A minibinder for Yersinia hydroxymyristoyl-ACP dehydratase

A phenylalanine on a strand of Yersinia hydroxymyristoyl-ACP dehydratase, an enzyme of fatty acid synthesis, met the starting minibinder in two ways: it shared a backbone hydrogen bond with a binder strand and lay against an aromatic residue from a binder helix. Nothing was tested at the bench; all structures and effects on binding were computed.

Target sequence: MKTVELSRQQSERHQMEVSLYLDPKLSWFTGHFDIQPLLPGVAQIEWVMGYAADIAGADWQFSGIDKVKFQLPLLPGNQVLLRLDWNESRGLLSFSYTLNEGVTAHTASSGVIKLCR

Starting binder, 67 residues: QYLTIELQRDALTDPVKVRISGSEKLKQEFKRFLQDPNNPGAAEKYFKQQFGVNVSLEQALEGIDSN

A model of the two together, with the target as the first chain:
């Protein structure tokens, strides 16, 4: 990912950790929200699928969601850690977005996406 | 405090299953938002804009009341 990605680390072939900066100038934060800008779930899933191509390969396609939870908003200026874990034999891509607040990490969003080929 | 919104869709042709959990106060405030008579279609607009999914008011209310 281009403008939001700070770093990525892939110690295992089926796993990836990506540090993201939610630039307040992202179009996702402008013009759409009357109350409080937040990163919508569509953007969060879109980014997961972008990284999925790097882990699973381009021949795997989105086919469903097993369960996805949105528990905390992702806000302009946040740094978030996106973790991905690909289970090829089951066609399941696990993800989590976590926020670090001092010594405590908080899961903001998490879930399992079904892929097929 | 925030509501937790949980989505599930087994296949692309299936309707989205929605569960909404959190404090009773937040759930009641969200129900008022979704049912605002001055903003018809608020539920459908919210879920389409936030999650890209088609969720009717009835589905959203069921997702709140079952949790």
């Amino acid at each position: 990912m281009k403008t939001v990605e700070l770093s990525r680390q892939q110690s295992e072939r089926h796993q990836m950790e990506v540090s993201l900066y939610l630039d307040p100038k992202l179009s996702w934060f402008t013009g759409h929200f009357d109350i409080q800008p937040l990163l919508p779930g569509v953007a969060q899933i879109e980014w997961v699928m972008g990284y999925a191509a790097d882990i699973a390969g381009a021949d795997w396609q989105f086919s469903g969601i097993d369960k996805v939870k949105f528990q905390l908003p992702l806000l302009p200026g946040n740094q978030v850690l996106l973790r991905l874990d690909w289970n090829e034999s089951r066609g399941l891509l696990s993800f989590s977005y976590t926020l670090n607040e001092g010594v405590t990490a908080h899961t903001a969003s998490s879930g399992v996406i079904k892929l097929c080929r | 405090q925030y509501l937790t919104i949980e989505l599930q869709r087994d296949a692309l042709t299936d309707p989205v299953k929605v569960r909404i959990s959190g404090s009773e106060k937040l759930k009641q405030e969200f129900k008022r938002f979704l049912q605002d008579p001055n903003n018809p279609g608020a539920a459908e607009k919210y879920f389409k804009q936030q999650f890209g999914v088609n969720v009717s008011l009835e589905q959203a209310l069921e997702g709140i009341d079952s949790n």

The binder's first strand paired with the target, joining the backbones of binder Ile5, Leu7 and Arg9 to those of target Phe70, Val68 and Ile65. Loops at both ends of the strand added contacts, and the binder's second helix reached target Gly41, Val42 and Phe70. Each candidate was made by editing the running best binder and was compared with it.

The first candidate carried p.Tyr2Phe, in the loop before the strand, where binder Tyr2 rested against target Leu72 and Pro73. Computed binding went down, and the starting design remained the running best. Phenylalanine touched the same two residues, so the contacts did not explain why removing the hydroxyl mattered.

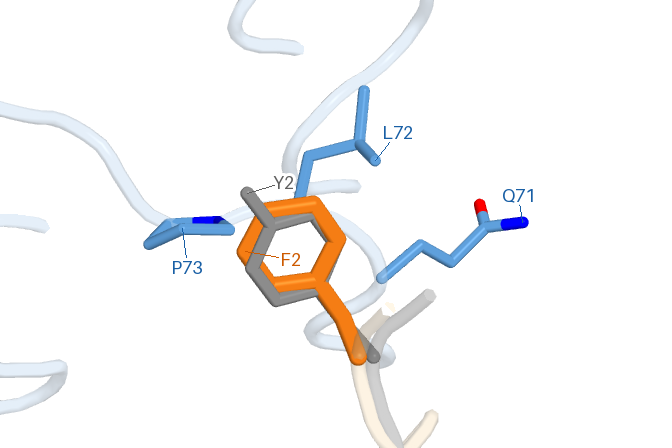
The p.Tyr2Phe edit with target Gln71, Leu72 and Pro73, showing the old side chain in gray, the new one in orange and target residues in blue. These views use one predicted model apiece and draw its polar contacts as dashes; only those that persist from model to model count as bonds in the text.

The edit p.Phe51Tyr changed the residue in the binder's second helix that lay against target Gly41 and Phe70. It brought a predicted gain and was carried forward in the new running best. Tyrosine kept both contacts. Its hydroxyl may have suited a partly exposed position while the ring preserved the packing, although no new hydrogen bond to the target appeared.

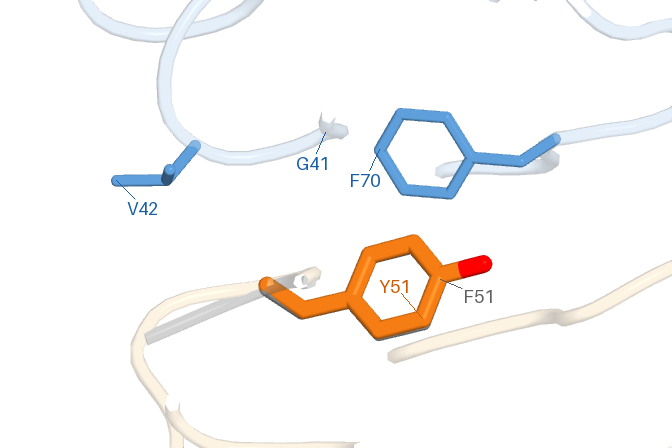
The p.Phe51Tyr edit with target Gly41, Val42 and Phe70.

In the binder's first strand, p.Glu6Gln replaced an acidic residue that leaned on target Lys67 and Lys69. The calculation disfavored it. The binder shifted, Gln6 met target Gln71, and the backbone bonds from binder Ile5, Leu7 and Arg9 disappeared. New contacts with target Ile35, Gln36 and Phe70 did not compensate. Since glutamine is similar in size but neutral, a negative charge beside the lysines probably helped align the strand.

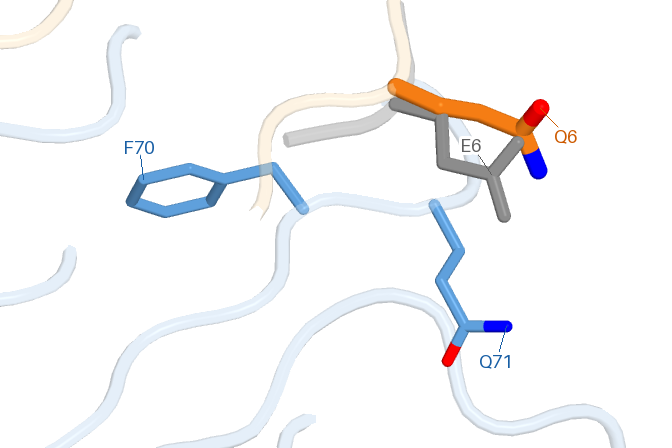
The p.Glu6Gln edit with target Phe70 and Gln71, the old binder overlaid on the new pose.

Next came p.Leu12Phe, in the loop after the strand. Binder Leu12 sat against target Phe62 and Ser63 and shared a backbone hydrogen bond with the latter. The result was a predicted loss. In a shifted pose, Phe12 only grazed target Ile65 and Asp66. Contacts formed with target Phe33 and Ile35, but the backbone bond to Ile65, the packing against Lys67 and the salt bridge to Lys114 were gone. The rigid ring may have been too bulky for leucine's place.

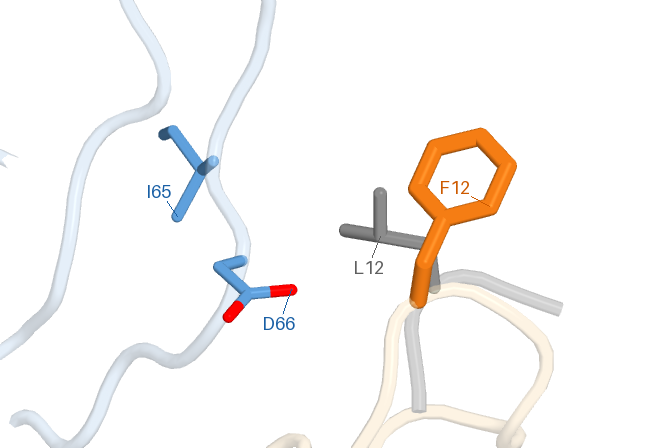
The p.Leu12Phe edit with target Ile65 and Asp66, the old binder overlaid on the new pose.

The edit p.Arg9Glu reversed the charge at the end of the binder strand, where Arg9 bonded backbone to backbone with target Ile65. Computed binding fell. Glu9 touched Ile65 and hydrogen-bonded to its backbone, and binder Thr4 reached target Lys69. However, binder Asp10 lost its salt bridge to target Lys114, and binder Leu12 left target Phe62 and Ser63. Accommodating the glutamate seemed to come at the expense of the adjoining loop.

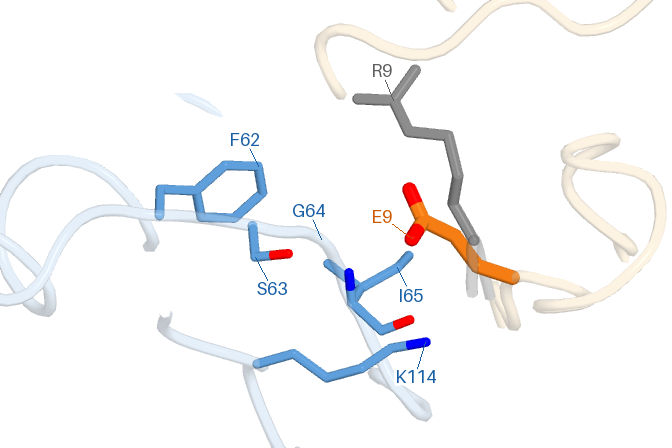
The p.Arg9Glu edit with target Phe62, Ser63, Gly64, Ile65 and Lys114.

With p.Tyr51Met, a flexible hydrophobic chain replaced the binder ring that lay against target Gly41 and Phe70. The predicted loss was large. The binder could no longer be placed with confidence, leaving no reliable contacts to interpret. Hydrophobic character alone was apparently insufficient here, perhaps because a flat ring fits better over the backbone that a glycine leaves exposed.

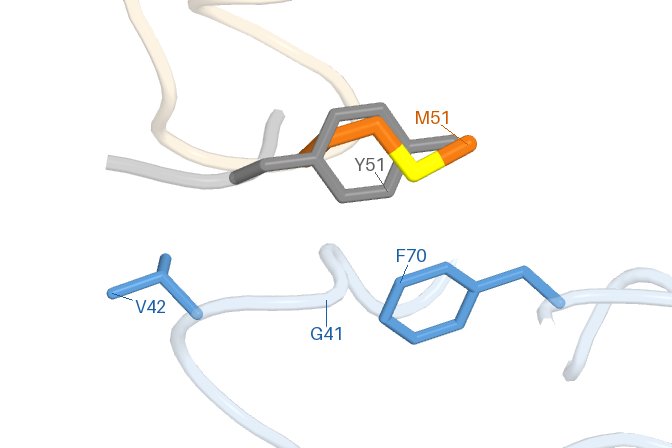
The p.Tyr51Met edit with target Gly41, Val42 and Phe70.

The candidate with p.Glu6Tyr put an aromatic residue where the binder's glutamate had touched target Lys67 and Lys69. It was strongly disfavored by the calculation, and no dependable arrangement of the complex emerged. Like glutamine, tyrosine removed the charge that complemented the lysines, and its bulk may have added a further penalty.

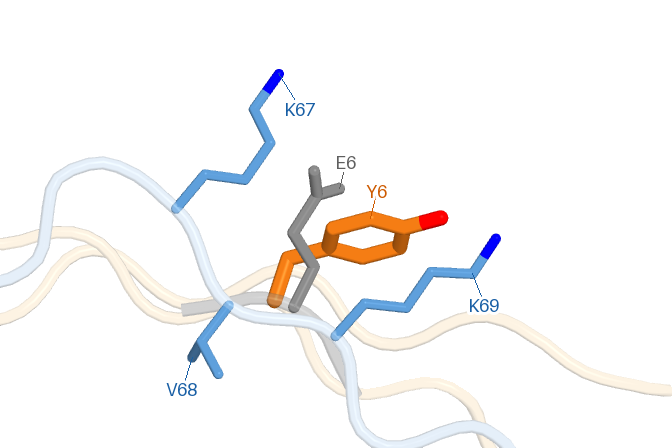
The p.Glu6Tyr edit with target Lys67, Val68 and Lys69.

The edit p.Tyr51Arg introduced a positive charge at the binder's helix contact with target Gly41 and Phe70. Computed binding dropped sharply, and the binder's position became uncertain. Arginine has a flat end group, but moving that charged group out of water and against a phenylalanine was probably too costly.

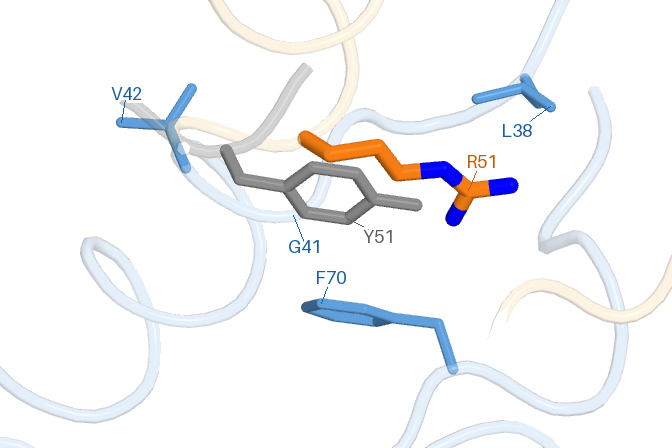
The p.Tyr51Arg edit with target Leu38, Gly41, Val42 and Phe70.

At the same position, p.Tyr51Asn exchanged the ring touching target Gly41 and Phe70 for a small amide. A large predicted loss followed, with no trustworthy model of the bound state. Asparagine was likely too short and polar to fill the space. Together with methionine and arginine, it suggested that the aromatic ring was the feature that mattered most.

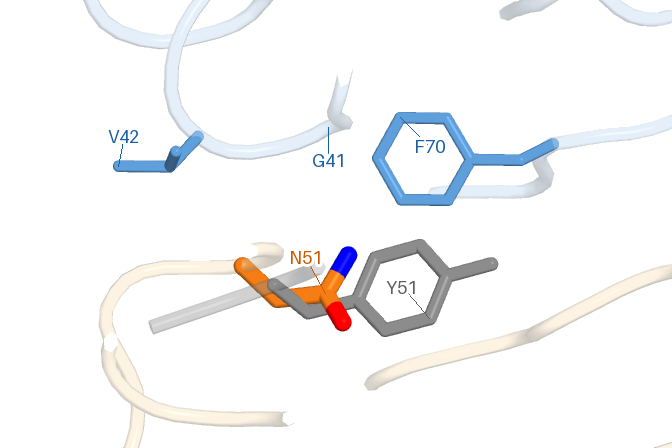
The p.Tyr51Asn edit with target Gly41, Val42 and Phe70.

The edit p.Arg9Asn shortened and neutralized the binder residue whose backbone paired with target Ile65. The calculation disfavored it heavily. The binder moved, leaving Asn9 only brushing target Lys67, and lost its packing against target Lys69 and Phe62 along with the salt bridge to Lys114. Asparagine's amide sits close to the main chain and often favors turns over strands, which may have unsettled the pairing.

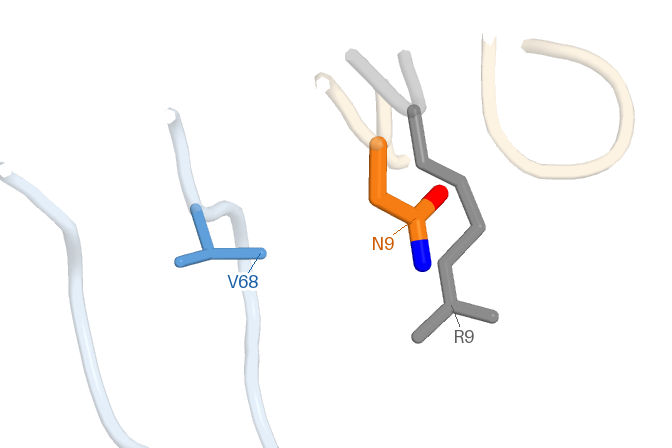
The p.Arg9Asn edit with target Val68, the old binder overlaid on the new pose.

Another candidate, p.Arg9Phe, placed a hydrophobic ring on that same backbone partner of target Ile65. Computed binding went far down, and the prediction did not settle on a credible placement. Phenylalanine generally suits strands, so the difficulty may have been its bulk or lack of polarity at this particular spot.

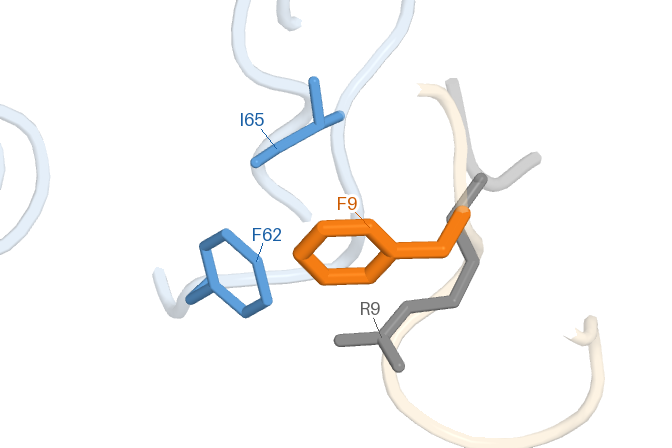
The p.Arg9Phe edit with target Phe62 and Ile65.

In the adjoining loop, p.Asp10Gln replaced the binder acid that formed a salt bridge with target Lys114. This gave a predicted loss. Gln10 held Lys114 through a backbone hydrogen bond, without the charge pair. Binder Arg9 switched its backbone bond from target Ile65 to Asp66, and binder Leu12 left target Phe62, while binder Thr4 gained target Lys69. The salt bridge had probably helped anchor this end of the strand.

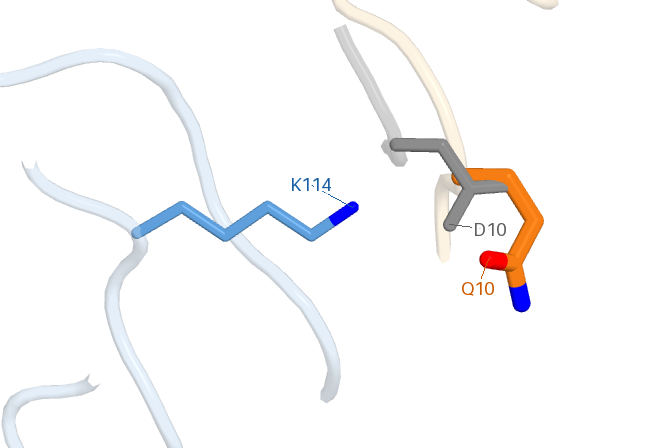
The p.Asp10Gln edit with target Lys114.

The edit p.Gln50Tyr enlarged a residue of the binder's second helix whose backbone bonded to those of target Gly41 and Val42. Computed binding declined steeply. Tyr50 kept those bonds and added packing against target His32 and Pro40, but the pose shifted, costing the contact with target Lys69, the backbone bond to Ile65 and the salt bridge to Lys114. Making room for the ring apparently pulled the binder away from more valuable interactions.

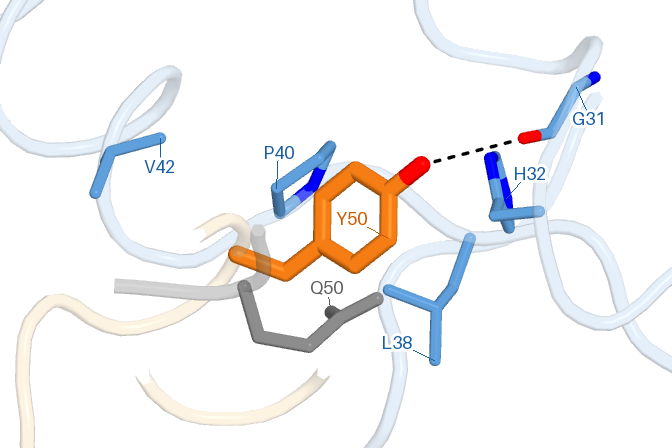
The p.Gln50Tyr edit with target Gly31, His32, Leu38, Pro40 and Val42, the old binder overlaid on the new pose.

Near the binder's amino terminus, p.Leu3Glu altered a loop residue that made only glancing contact with target Phe70 and Gln71. The predicted loss was severe, and the complex could not be modelled reliably. Such light contacts did not explain the result. Leucine may have supported the binder's own structure, or a charge may have been unwelcome near target Phe70.

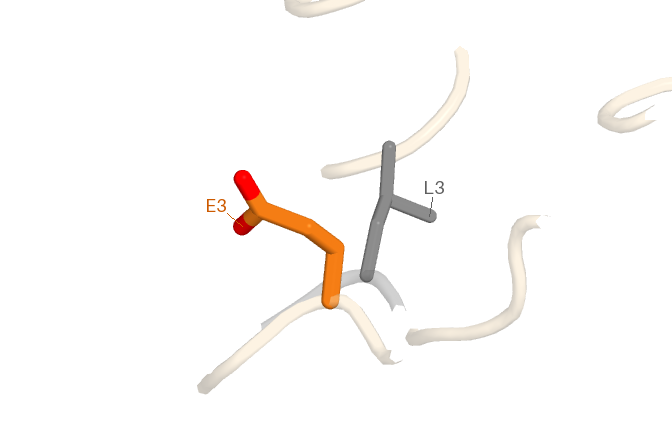
The old and new side chains of the p.Leu3Glu edit.

With p.Arg9Ala, the binder residue paired with target Ile65 was trimmed to a methyl side chain. It was disfavored by the calculation. Ala9 kept the backbone bond, but binder Glu6 lost contact with target Lys67, and binder Leu12 with target Ser63. A longer side chain therefore seemed to help position its neighbors, even though the direct bond came from the main chain.

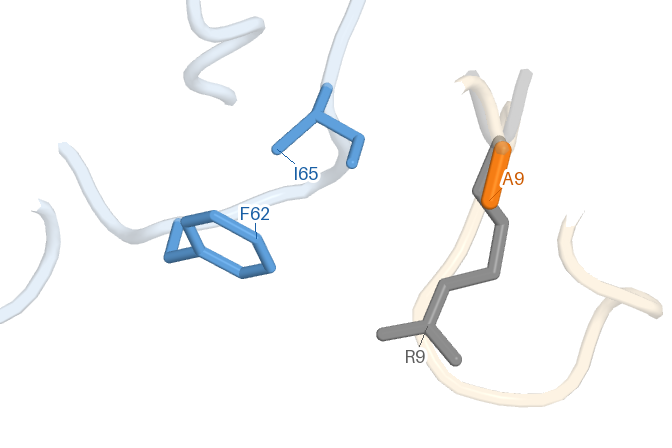
The p.Arg9Ala edit with target Phe62 and Ile65.

The edit p.Gln8Asn removed one methylene from a binder strand residue that lightly touched target Ile65, Asp66 and Lys67. Computed binding went down greatly, with no convincing placement of the binder. As at position 9, asparagine's weaker preference for strands was a plausible cause, though its shorter reach could also have mattered.

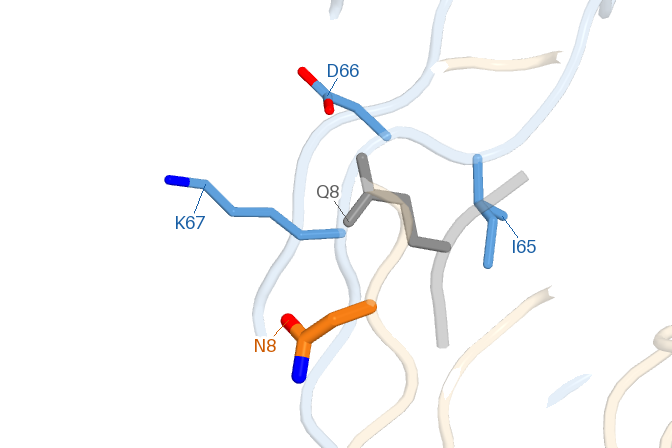
The p.Gln8Asn edit with target Ile65, Asp66 and Lys67.

The candidate with p.Asp10Glu lengthened the binder's salt-bridge partner for target Lys114 while keeping its charge. It showed a large predicted loss. Glu10 scarcely met Lys114. As with glutamine here, binder Arg9 moved its backbone bond from target Ile65 to Asp66, binder Leu12 left target Phe62, and binder Thr4 met target Lys69. Both longer residues caused the same rearrangement, suggesting that aspartate's short reach was important and that charge alone was not enough.

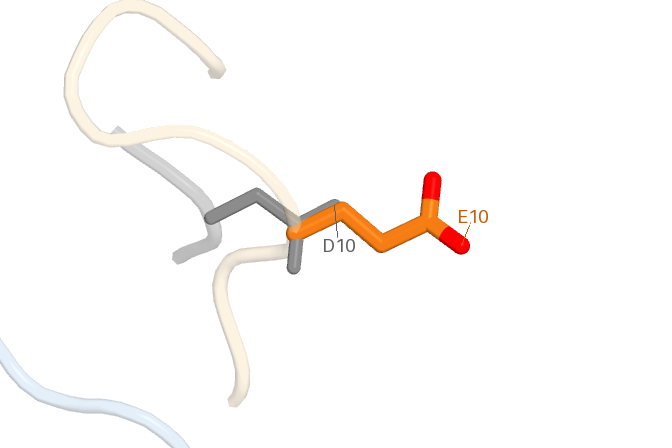
The p.Asp10Glu edit, the old binder overlaid on the new pose.

The edit p.Arg9Gln put a neutral amide on the binder residue whose backbone bonded to target Ile65. It produced a large predicted gain, and this candidate became the running best. Gln9 kept the bond, and neighboring binder Gln8 gained a hydrogen bond to the backbone of target Ile65. Removing the positive charge could not be the whole explanation, since every other replacement had also done so. Glutamine may have offered a useful combination: longer than alanine, better suited to a strand than asparagine, slimmer than phenylalanine and free of glutamate's charge.

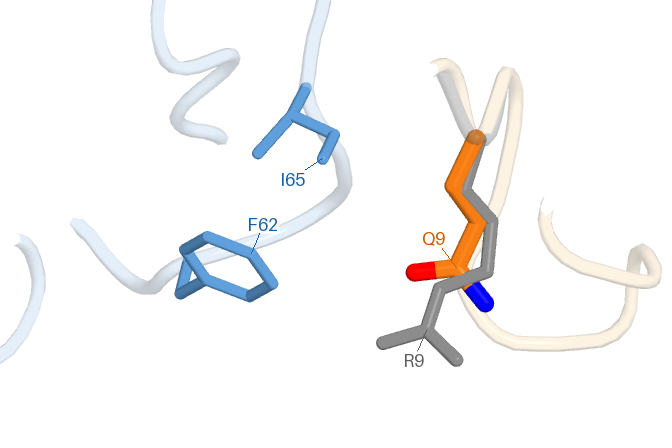
The p.Arg9Gln edit with target Phe62 and Ile65.

The best design overall carried p.Arg9Gln + p.Phe51Tyr, and the calculation strongly favored it over the start. Its interface was predicted with confidence.

Final binder: QYLTIELQQDALTDPVKVRISGSEKLKQEFKRFLQDPNNPGAAEKYFKQQYGVNVSLEQALEGIDSN

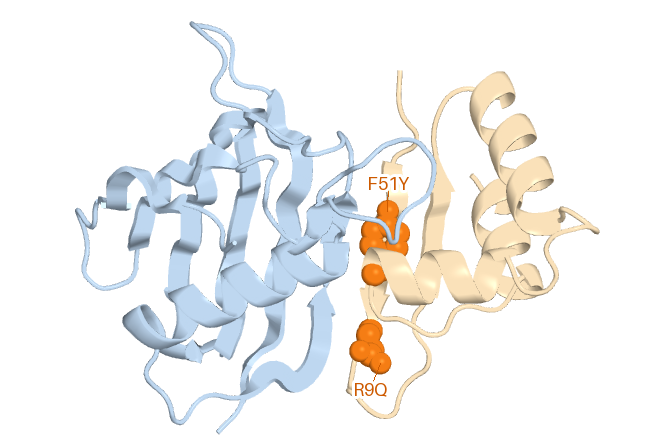
The whole final complex, with the target in pale blue, the binder in pale orange and the side chains of p.Arg9Gln + p.Phe51Tyr as orange spheres.

Against this target, the predictions favored a binder strand held in register along target Ile65 to Phe70, with backbone bonds from binder positions 5, 7 and 9. They preferred an acid at binder position 6, beside target Lys67 and Lys69, and glutamine at both 8 and 9. At one end of the strand they favored a short aspartate at 10 for target Lys114 and leucine at 12 against target Phe62 and Ser63. At the other they favored tyrosine at 2, over target Leu72 and Pro73, and leucine rather than an acid at 3. On the helix, they preferred glutamine at 50, its backbone bonded to target Gly41 and Val42, and an aromatic ring at 51 against target Gly41 and Phe70, with tyrosine the best of those tried.

The changes to avoid, by the same predictions, were asparagine at binder positions 8 or 9, an acid or a very small residue at 9, a longer side chain at 10, loss of the charge at 6 or the ring at 51, and new aromatic bulk at 6, 9, 12 or 50. Extra contacts elsewhere did not raise computed binding when the strand pairing or the salt bridge to target Lys114 was disturbed.